# A minibinder against phage baseplate assembly protein V

The target, phage baseplate assembly protein V: MSETFHESAVTLRYGLIEEIDEDKYLVKVKLLDLDDMITHWLPLAASVTQDDKSQDTIDIGTQVALLLDSRGEEGIIIGAVYSDEDPPPAPSKDKWHRKFKDGTIIEYDRSAHILKVDAQGEITIKASGPVKVEGQNVTVKGTQVKIEAQICEIDAPLTKVNNILVQGKIIFPPPAPV

The starting binder, 73 residues long: DIYFRDFNMEAIARRVMRFLRRHRMSPEALEELIDYFRAALREARGRDPRRERDLEILIRFLEEKLREARARQ

In silico complex, binder last:
């Protein structure tokens, strides 16, 4: 029996996002019509389009439509689908919402103009250049807040502190010149 | 009873078109894919003119691919 080279007989399939590799923008999908069959890593989005507009609100457990070969090795995700029995996790056209398996949420509500990040673990912000935080009101709350810099400037007409320990010197500016 | 998320349809269309340059679908598979995007188009009508346009372009491309696939049989 000879086999012709139709190795990529591609069909439309449906499945649930099982795993996400966010670093490489890959997902594995559990196919709905085959118990326990999980695809190879498939491209999720973005590497083709360069921007965030192609990776909207896909989390583990999301039902997706995909084009997939017969072996589950090559394919692409073409959309996320919902039904009356499994509605969107944030059912509003005004919200971009991503929920991770641990309960971490990243959300933008364009009607309320609120960006929300609710991490269940650690948040790290690192830049090789400047980092700027600017707002009408900025609140930092934690059990411990550490600031380490070559120069730390607090420029406010009023600074309130409870207790202060100075391990170095307190230096006052010299008198203004005449 | 199937609802589509607000994907960037221009990006999805480009990916589908690029994928199908290197992969083939049977006429039956293409019909199913066209039906999928037609349902998305029906949901977008009257609500998102840009999405409608992108979907119409994609569906036209897929219909041409369907015609080509049928001619090869």
């Amino acid at each position: 029996m000879s086999e012709t080279f139709h190795e990529s007989a591609v069909t439309l399939r449906y499945g649930l996002i099982e795993e996400i590799d966010e670093d490489k923008y890959l997902v594995k999908v559990k196919l709905l019509d085959l118990d326990d069959m999980i695809t190879h890593w498939l491209p999720l989005a973005a590497s083709v389009t360069q921007d965030d507009k192609s990776q909207d609100t896909i989390d583990i457990g999301t039902q997706v439509a995909l084009l997939l070969d017969s072996r589950g090795e090559e394919g692409i995700i073409i959309g996320a689908v919902y039904s009356d029995e499994d509605p969107p996790p944030a059912p509003s056209k005004d919200k971009w919402h991503r929920k991770f398996k641990d309960g971490t949420i990243i959300e933008y509500d364009r009607s309320a103009h609120i960006l929300k990040v609710d991490a269940q673990g650690e948040i790290t912000i690192k830049a090789s250049g400047p980092v700027k935080v600017e707002g009408q009101n900025v609140t930092v709350k934690g059990t411990q807040v550490k600031i380490e810099a070559q120069i730390c400037e607090i420029d406010a007409p009023l600074t309130k502190v409870n207790n202060i320990l100075v391990q170095g010197k307190i230096i006052f500016p010299p008198p203004a010149p005449v | 009873d199937i609802y589509f998320r607000d994907f960037n349809m221009e990006a999805i269309a480009r990916r589908v078109m690029r994928f199908l340059r290197r992969h083939r679908m049977s006429p039956e598979a293409l019909e199913e894919l066209i039906d999928y995007f037609r349902a998305a188009l029906r949901e977008a009508r009257g609500r998102d003119p840009r999405r409608e346009r992108d979907l119409e372009i994609l569906i036209r491309f897929l219909e041409e691919k369907l015609r080509e696939a049928r001619a090869r049989q």

The site centers on a hydrophobic face of the target's strands, including L12, L67, I76 and I78, with V10 and the helical A45 nearby. The binder lays its first two helices over this surface. Its short N-terminal strand and the following loop run beside target A80 to Y82, pairing backbone to backbone.

All structures and binding outcomes here are predictions from a model, and none is measured. Each mutant adds one or two swaps to the running best, which at first is the starting design. Swaps always name binder residues.

## The strand and its neighboring helices

The first mutant makes two swaps in helix 2, A29L and L33E. Binder A29 rests against target T11, and L33 against target L67. The mutant scores far below the running best, and the model cannot place it reliably. Putting a carboxylate against a hydrophobic face is a likely cause, since the charge must shed water without finding a partner, but the larger side chain at 29 may contribute.

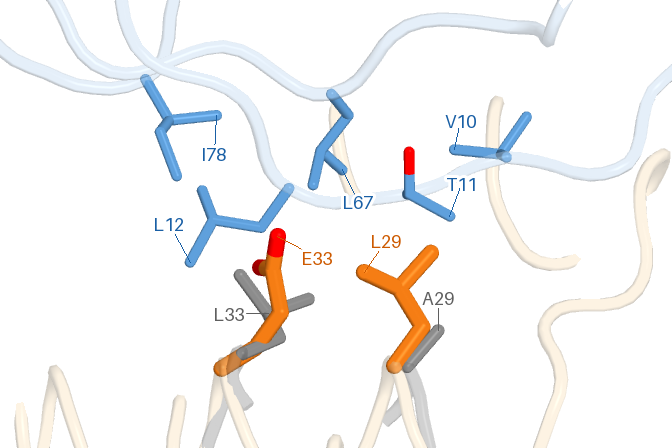
L33E and A29L overlaid on the earlier pose near target T11, L12 and L67, with old side chains gray, new ones orange and target residues blue. Throughout, dashed lines are the polar contacts of just the one model drawn; the text goes by what most predictions agree on, which may be fewer bonds.

Next come I2V in the strand and D6R in the loop after it. Binder I2 packs against target V81, while D6 only grazes target D56. Computed binding drops sharply, and both swaps are discarded. With no dependable pose to inspect, the cost of shortening a hydrophobic side chain cannot be separated from that of reversing a charge.

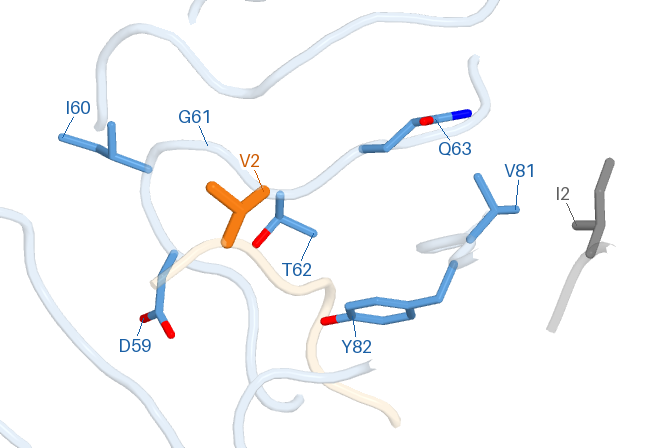
I2V overlaid on the earlier pose, near target T62, V81 and Y82.

I2L changes the same contact with target V81, this time alongside Y36F in helix 2, where the tyrosine lies across target L12, Y14, A65 and I78. The mutant scores about level with the running best, which stays. Both new side chains keep the old contacts, F36 also reaches target V81, and binder L33 picks up target L12. The ring at 36 seems to matter more than its hydroxyl.

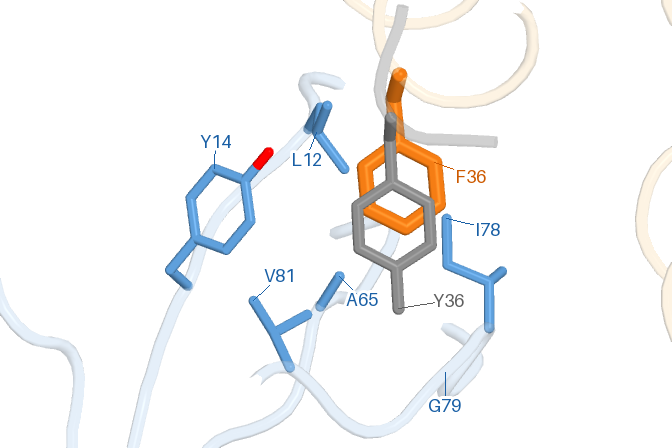
Y36F among target L12, Y14, A65, I78 and V81.

F4E puts an acid in place of the strand phenylalanine that leans on target V81. This mutant is predicted to bind worse, so F4 stays. The glutamate loses that contact and only brushes target I78, G79 and A80. Because the swap comes alone, the loss belongs to position 4, probably because a charged side chain cannot supply the ring's hydrophobic packing.

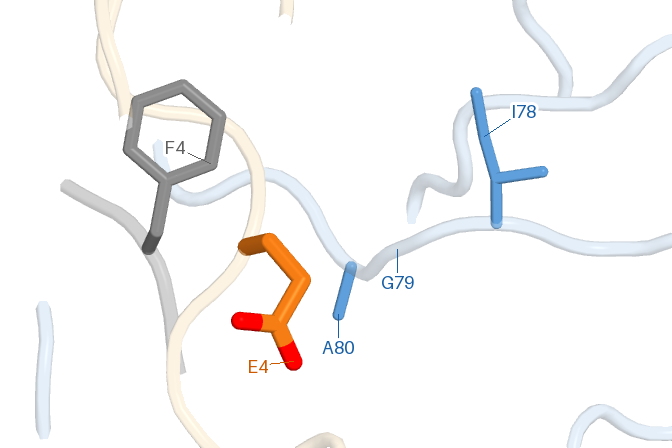
F4E near target I78, G79 and A80, with the old binder overlaid on the new pose.

In helix 1, R18I replaces an arginine that has no lasting contact with the target. Computed binding is essentially unchanged, and the swap is not kept. Isoleucine finds no steady partner either, which suggests that added hydrophobicity does little unless it meets a surface.

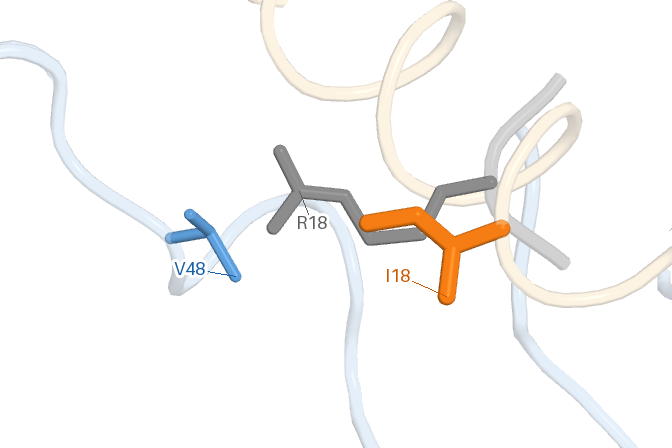
R18I shown with target V48.

## Along the backbone pairing

Y3H alters a strand residue that both hydrogen-bonds to the backbone of target Y82 and packs against it. The mutant scores above the starting design and becomes the running best. Histidine keeps the backbone bond, although the packing is absent from this model. The contacts do not explain the gain, but they show that strand pairing can survive a change of side chain.

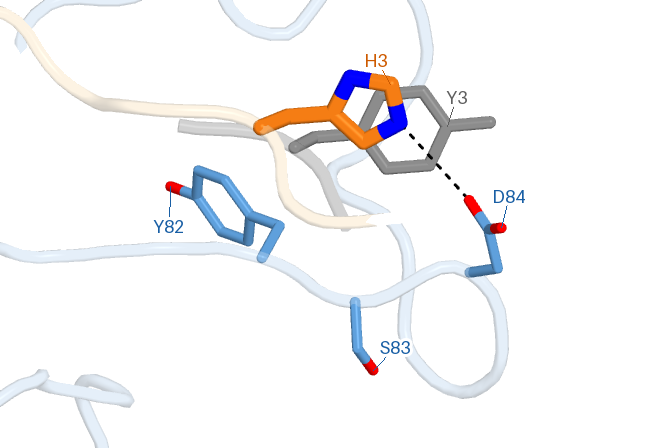
Y3H beside target Y82, S83 and D84.

H3N changes that position again, together with F19Y in helix 1. Binder H3 pairs with the backbone of target Y82, and F19 sits among target V10, L67, G75 and I76. The pair is predicted to bind far worse and is dropped, with no convincing pose. A hydroxyl may be hard to accommodate in the nonpolar surroundings of position 19, though the asparagine could also be responsible.

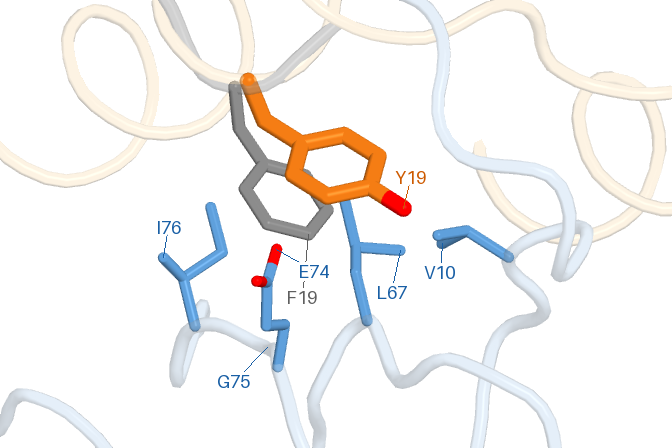
F19Y overlaid on the earlier pose, among target V10, L67, G75 and I76.

Another mutant combines I2Q with R5A. Binder I2 touches target V81, while R5 bonds to the backbone of target A80 and lies against target A80 and Y82. Computed binding goes down, and neither swap is kept. Q2 shifts to target Y14, which binder Y36 no longer touches, and A5 holds target A80 but loses Y82. Thinner packing along the strand is a plausible cause, and either swap could account for it.

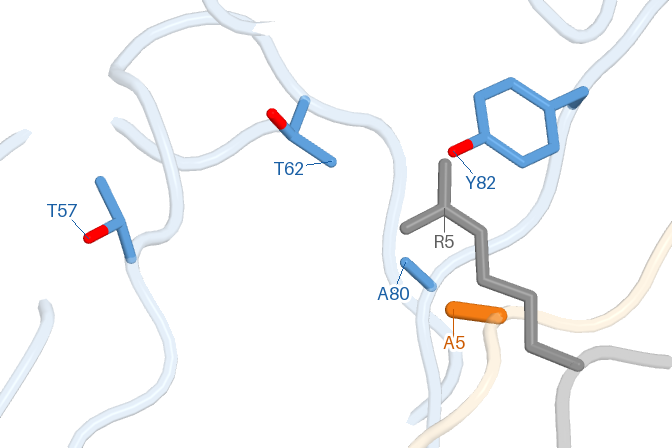
R5A near target T57, T62, A80 and Y82.

D1S removes the acidic side chain at the binder's N-terminus. D1 bonds to the backbone of target D84, which also brings two negative charges close together. The mutant scores about the same, so D1 remains. Serine merely skims target Y82, while binder G46 and R47 gain hydrogen bonds to target R110, suggesting a shifted pose. New contacts and reduced repulsion may offset the lost pairing.

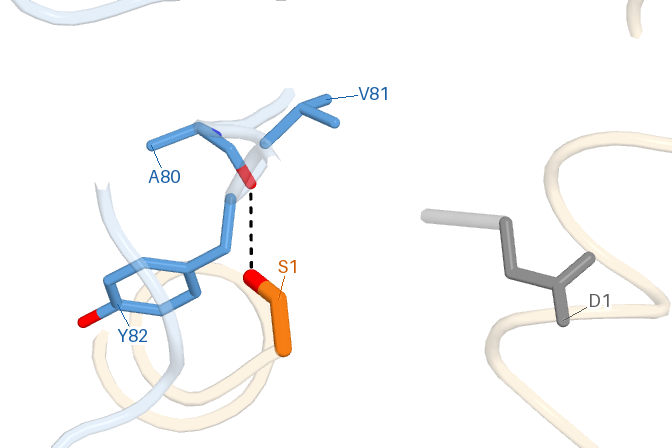
D1S near target A80, V81 and Y82, with the old binder overlaid on the new pose.

## The helices and their connecting loops

F7W enlarges the loop residue that covers target I58, G79 and A80, while R15A trims a helix 1 arginine that now rests on target I76. Computed binding goes up, and both swaps join the running best. Tryptophan keeps the old contacts and extends to target L44, I77 and I78, while binder A15 and I12 settle against target A45. The larger ring probably fills more hydrophobic space, and alanine may let the helix sit closer, but neither swap is tested alone.

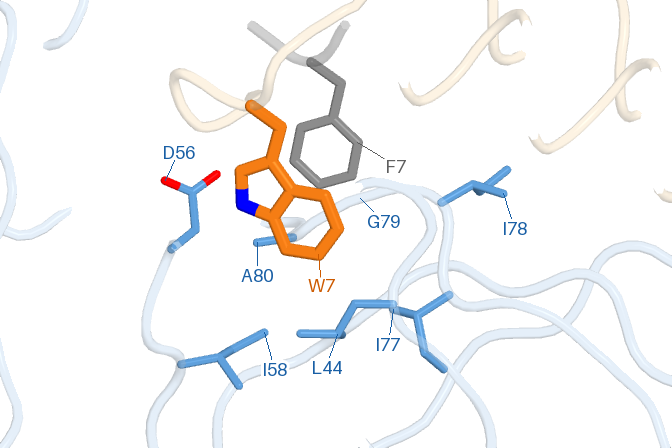
F7W among target L44, I58, I77, I78, G79 and A80.

A15F and R24V follow. Binder A15 faces target A45, and R24, in the loop between the helices, makes a backbone hydrogen bond with target V10. The mutant falls far below the running best and is set aside without a reliable pose. Phenylalanine may be too rigid and bulky for a spot that accepts alanine or flexible arginine, or the branched valine may distort the loop.

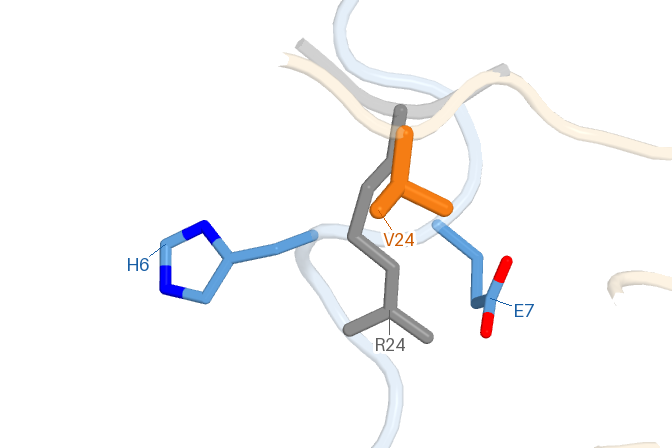
R24V overlaid on the earlier pose, near target H6 and E7.

In helix 2, E32T changes a residue at the fringe of target L12, and L33F changes the leucine on target L67. Predicted binding is much worse, so the running best stands. The model finds no settled arrangement for the complex. An aromatic ring could crowd the space that leucine fills, and threonine is a poorer helix former than glutamate, so either could be at fault.

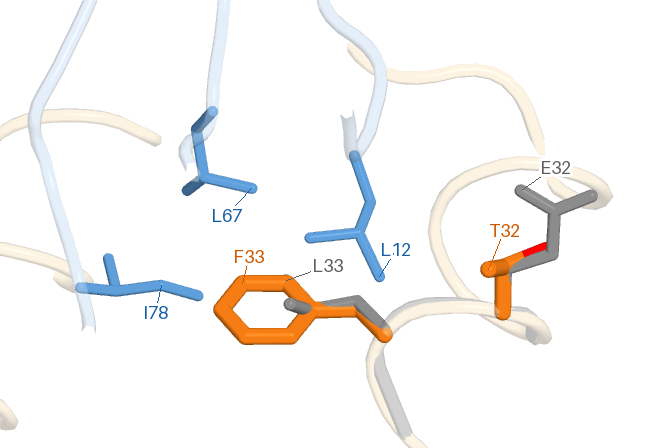
L33F and E32T overlaid on the earlier pose, near target L12, L67 and I78.

M25I and F37Y alter a loop methionine touching target V10 and T11 and a helix 2 ring touching target I78. Computed binding holds steady, and neither is carried forward. I25 retains only target V10, Y37 makes just glancing contact with target I78, and binder R24 gains target A9. These positions appear to have some slack, unless opposing effects cancel.

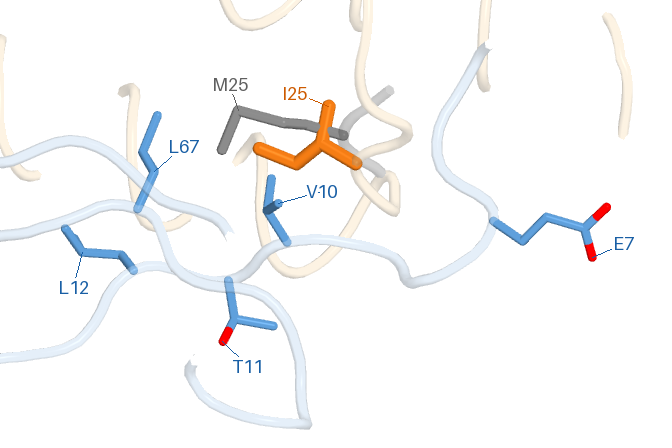
M25I near target V10, T11, L12 and L67.

A11I and A29Q enlarge two alanines, the first against target A46 and T49 and the second against target T11. This mutant is predicted to bind better and becomes the running best. I11 packs against target A45 and A46, while Q29 keeps target T11 and adds a hydrogen bond to the backbone of target L12. Elsewhere, binder M25 gains target L67, W7 loses target I78, and Y36 loses target L12. Fuller packing, the new bond or both could explain the gain. Position 29 evidently has room for more than alanine.

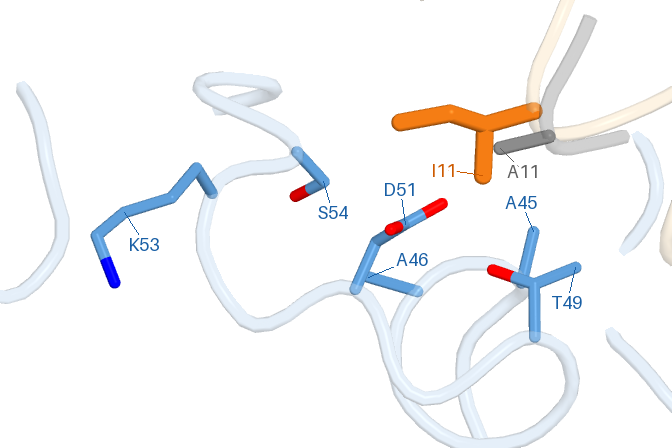
A11I beside target A45, A46 and T49.

A15G and H23E come next. Binder A15 now touches target A45 and V48, and H23 lies on target V10 while hydrogen-bonding to target E74. Computed binding falls steeply, no trustworthy pose emerges, and both swaps are dropped. Glycine gives up the methyl contact and tends to loosen helices, while glutamate would face another acid in target E74. Either is a reasonable suspect.

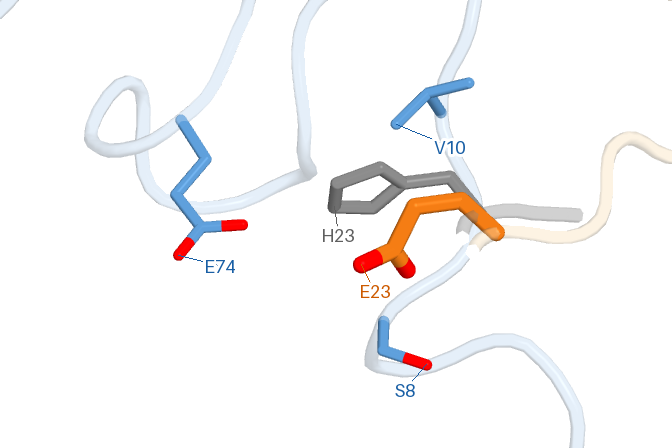
H23E overlaid on the earlier pose, near target S8, V10 and E74.

## The N-terminus and the polar rim

D1S returns, now with F4H. Binder D1 pairs with the backbone of target D84, and F4 packs against target V81. The mutant scores far below the running best and is rejected, with its placement uncertain. Since D1S alone makes little difference in an earlier design and F4E is harmful, suspicion falls on the more polar ring at 4. The binder has changed since those comparisons, however, so serine is not cleared.

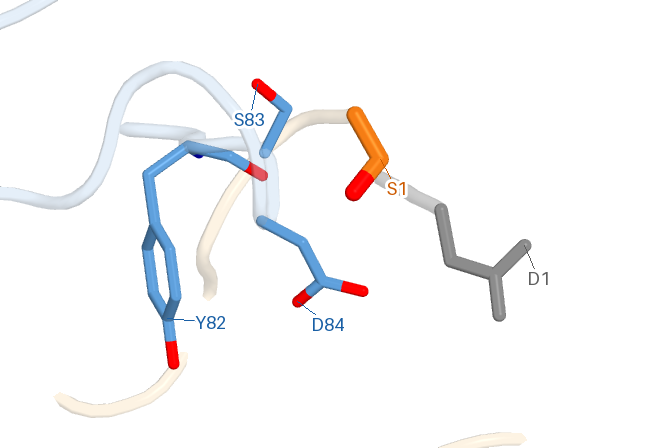
D1S overlaid on the earlier pose, beside target Y82, S83 and D84.

N8D and D35R both alter charge. Binder N8 makes a backbone hydrogen bond to target D56, whereas D35 has no persistent target contact. Computed binding goes down, leaving the running best in place. Neither new residue holds on to the target. Repulsion between binder D8 and target D56 could explain the lost bond, although an indirect effect of R35 remains possible.

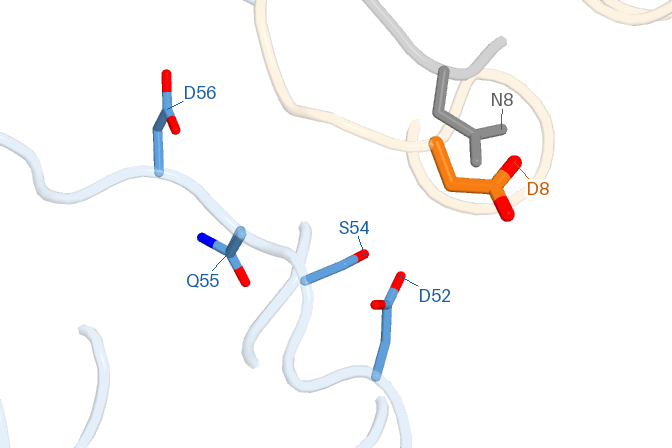
N8D near target D52, S54, Q55 and D56.

D1S is also paired with D54N in helix 3. Binder D1 again starts from its backbone bond with target D84, and D54 makes no steady contact. The mutant is predicted to bind far worse and is not kept. It has no reliable pose, and the contacts offer no clear reason for so large a loss. D54 may support the binder's own fold, or D1 may matter more in this background.

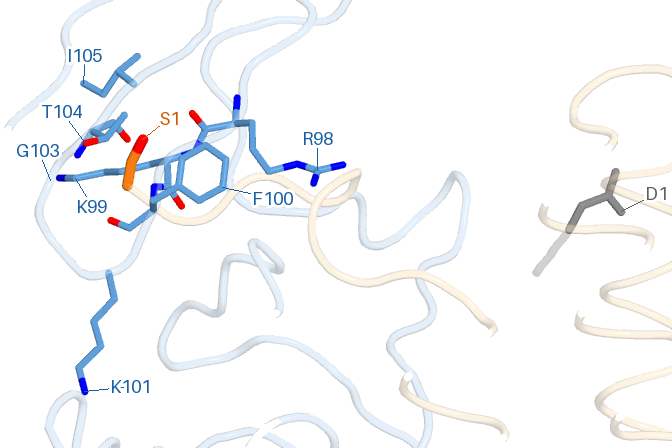
D1S with the mutant overlaid on the earlier pose, shown with target R98, K99, F100 and K101.

## The whole interface

The best design overall carries Y3H, F7W, A11I, R15A and A29Q. It scores far above the starting design, and its interface is predicted with confidence.

Its sequence: DIHFRDWNMEIIARAVMRFLRRHRMSPEQLEELIDYFRAALREARGRDPRRERDLEILIRFLEEKLREARARQ

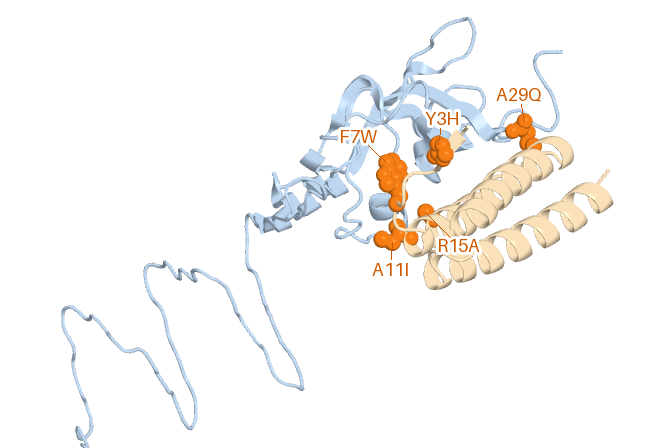
The final complex, with the target pale blue, the binder pale orange and the side chains that differ from the start as orange spheres.

The predictions favor a binder that combines backbone pairing with close hydrophobic packing. Binder positions 1, 3 and 5 pair with target D84, Y82 and A80, with histidine preferred over tyrosine at 3. Target V81 is best served by isoleucine or leucine at binder position 2 and phenylalanine at 4.

Over the hydrophobic face, the favored binder has tryptophan at 7, phenylalanine at 19, leucine at 33 and an aromatic ring at 36. Isoleucine at 11 and alanine at 15 meet the target helix around A45. Polar side chains fit where they have partners, as binder H23 does with target E74 and Q29 with the target L12 backbone. Most of these preferences come from paired swaps, so their individual weights are uncertain.

The predictions argue against an acid at binder position 4 and, more tentatively, against added polarity at 19, charge or extra bulk at 33, and glycine or a large ring at 15. They also caution against new acids facing target D56 or E74, and against assuming that a residue outside the interface is free to change.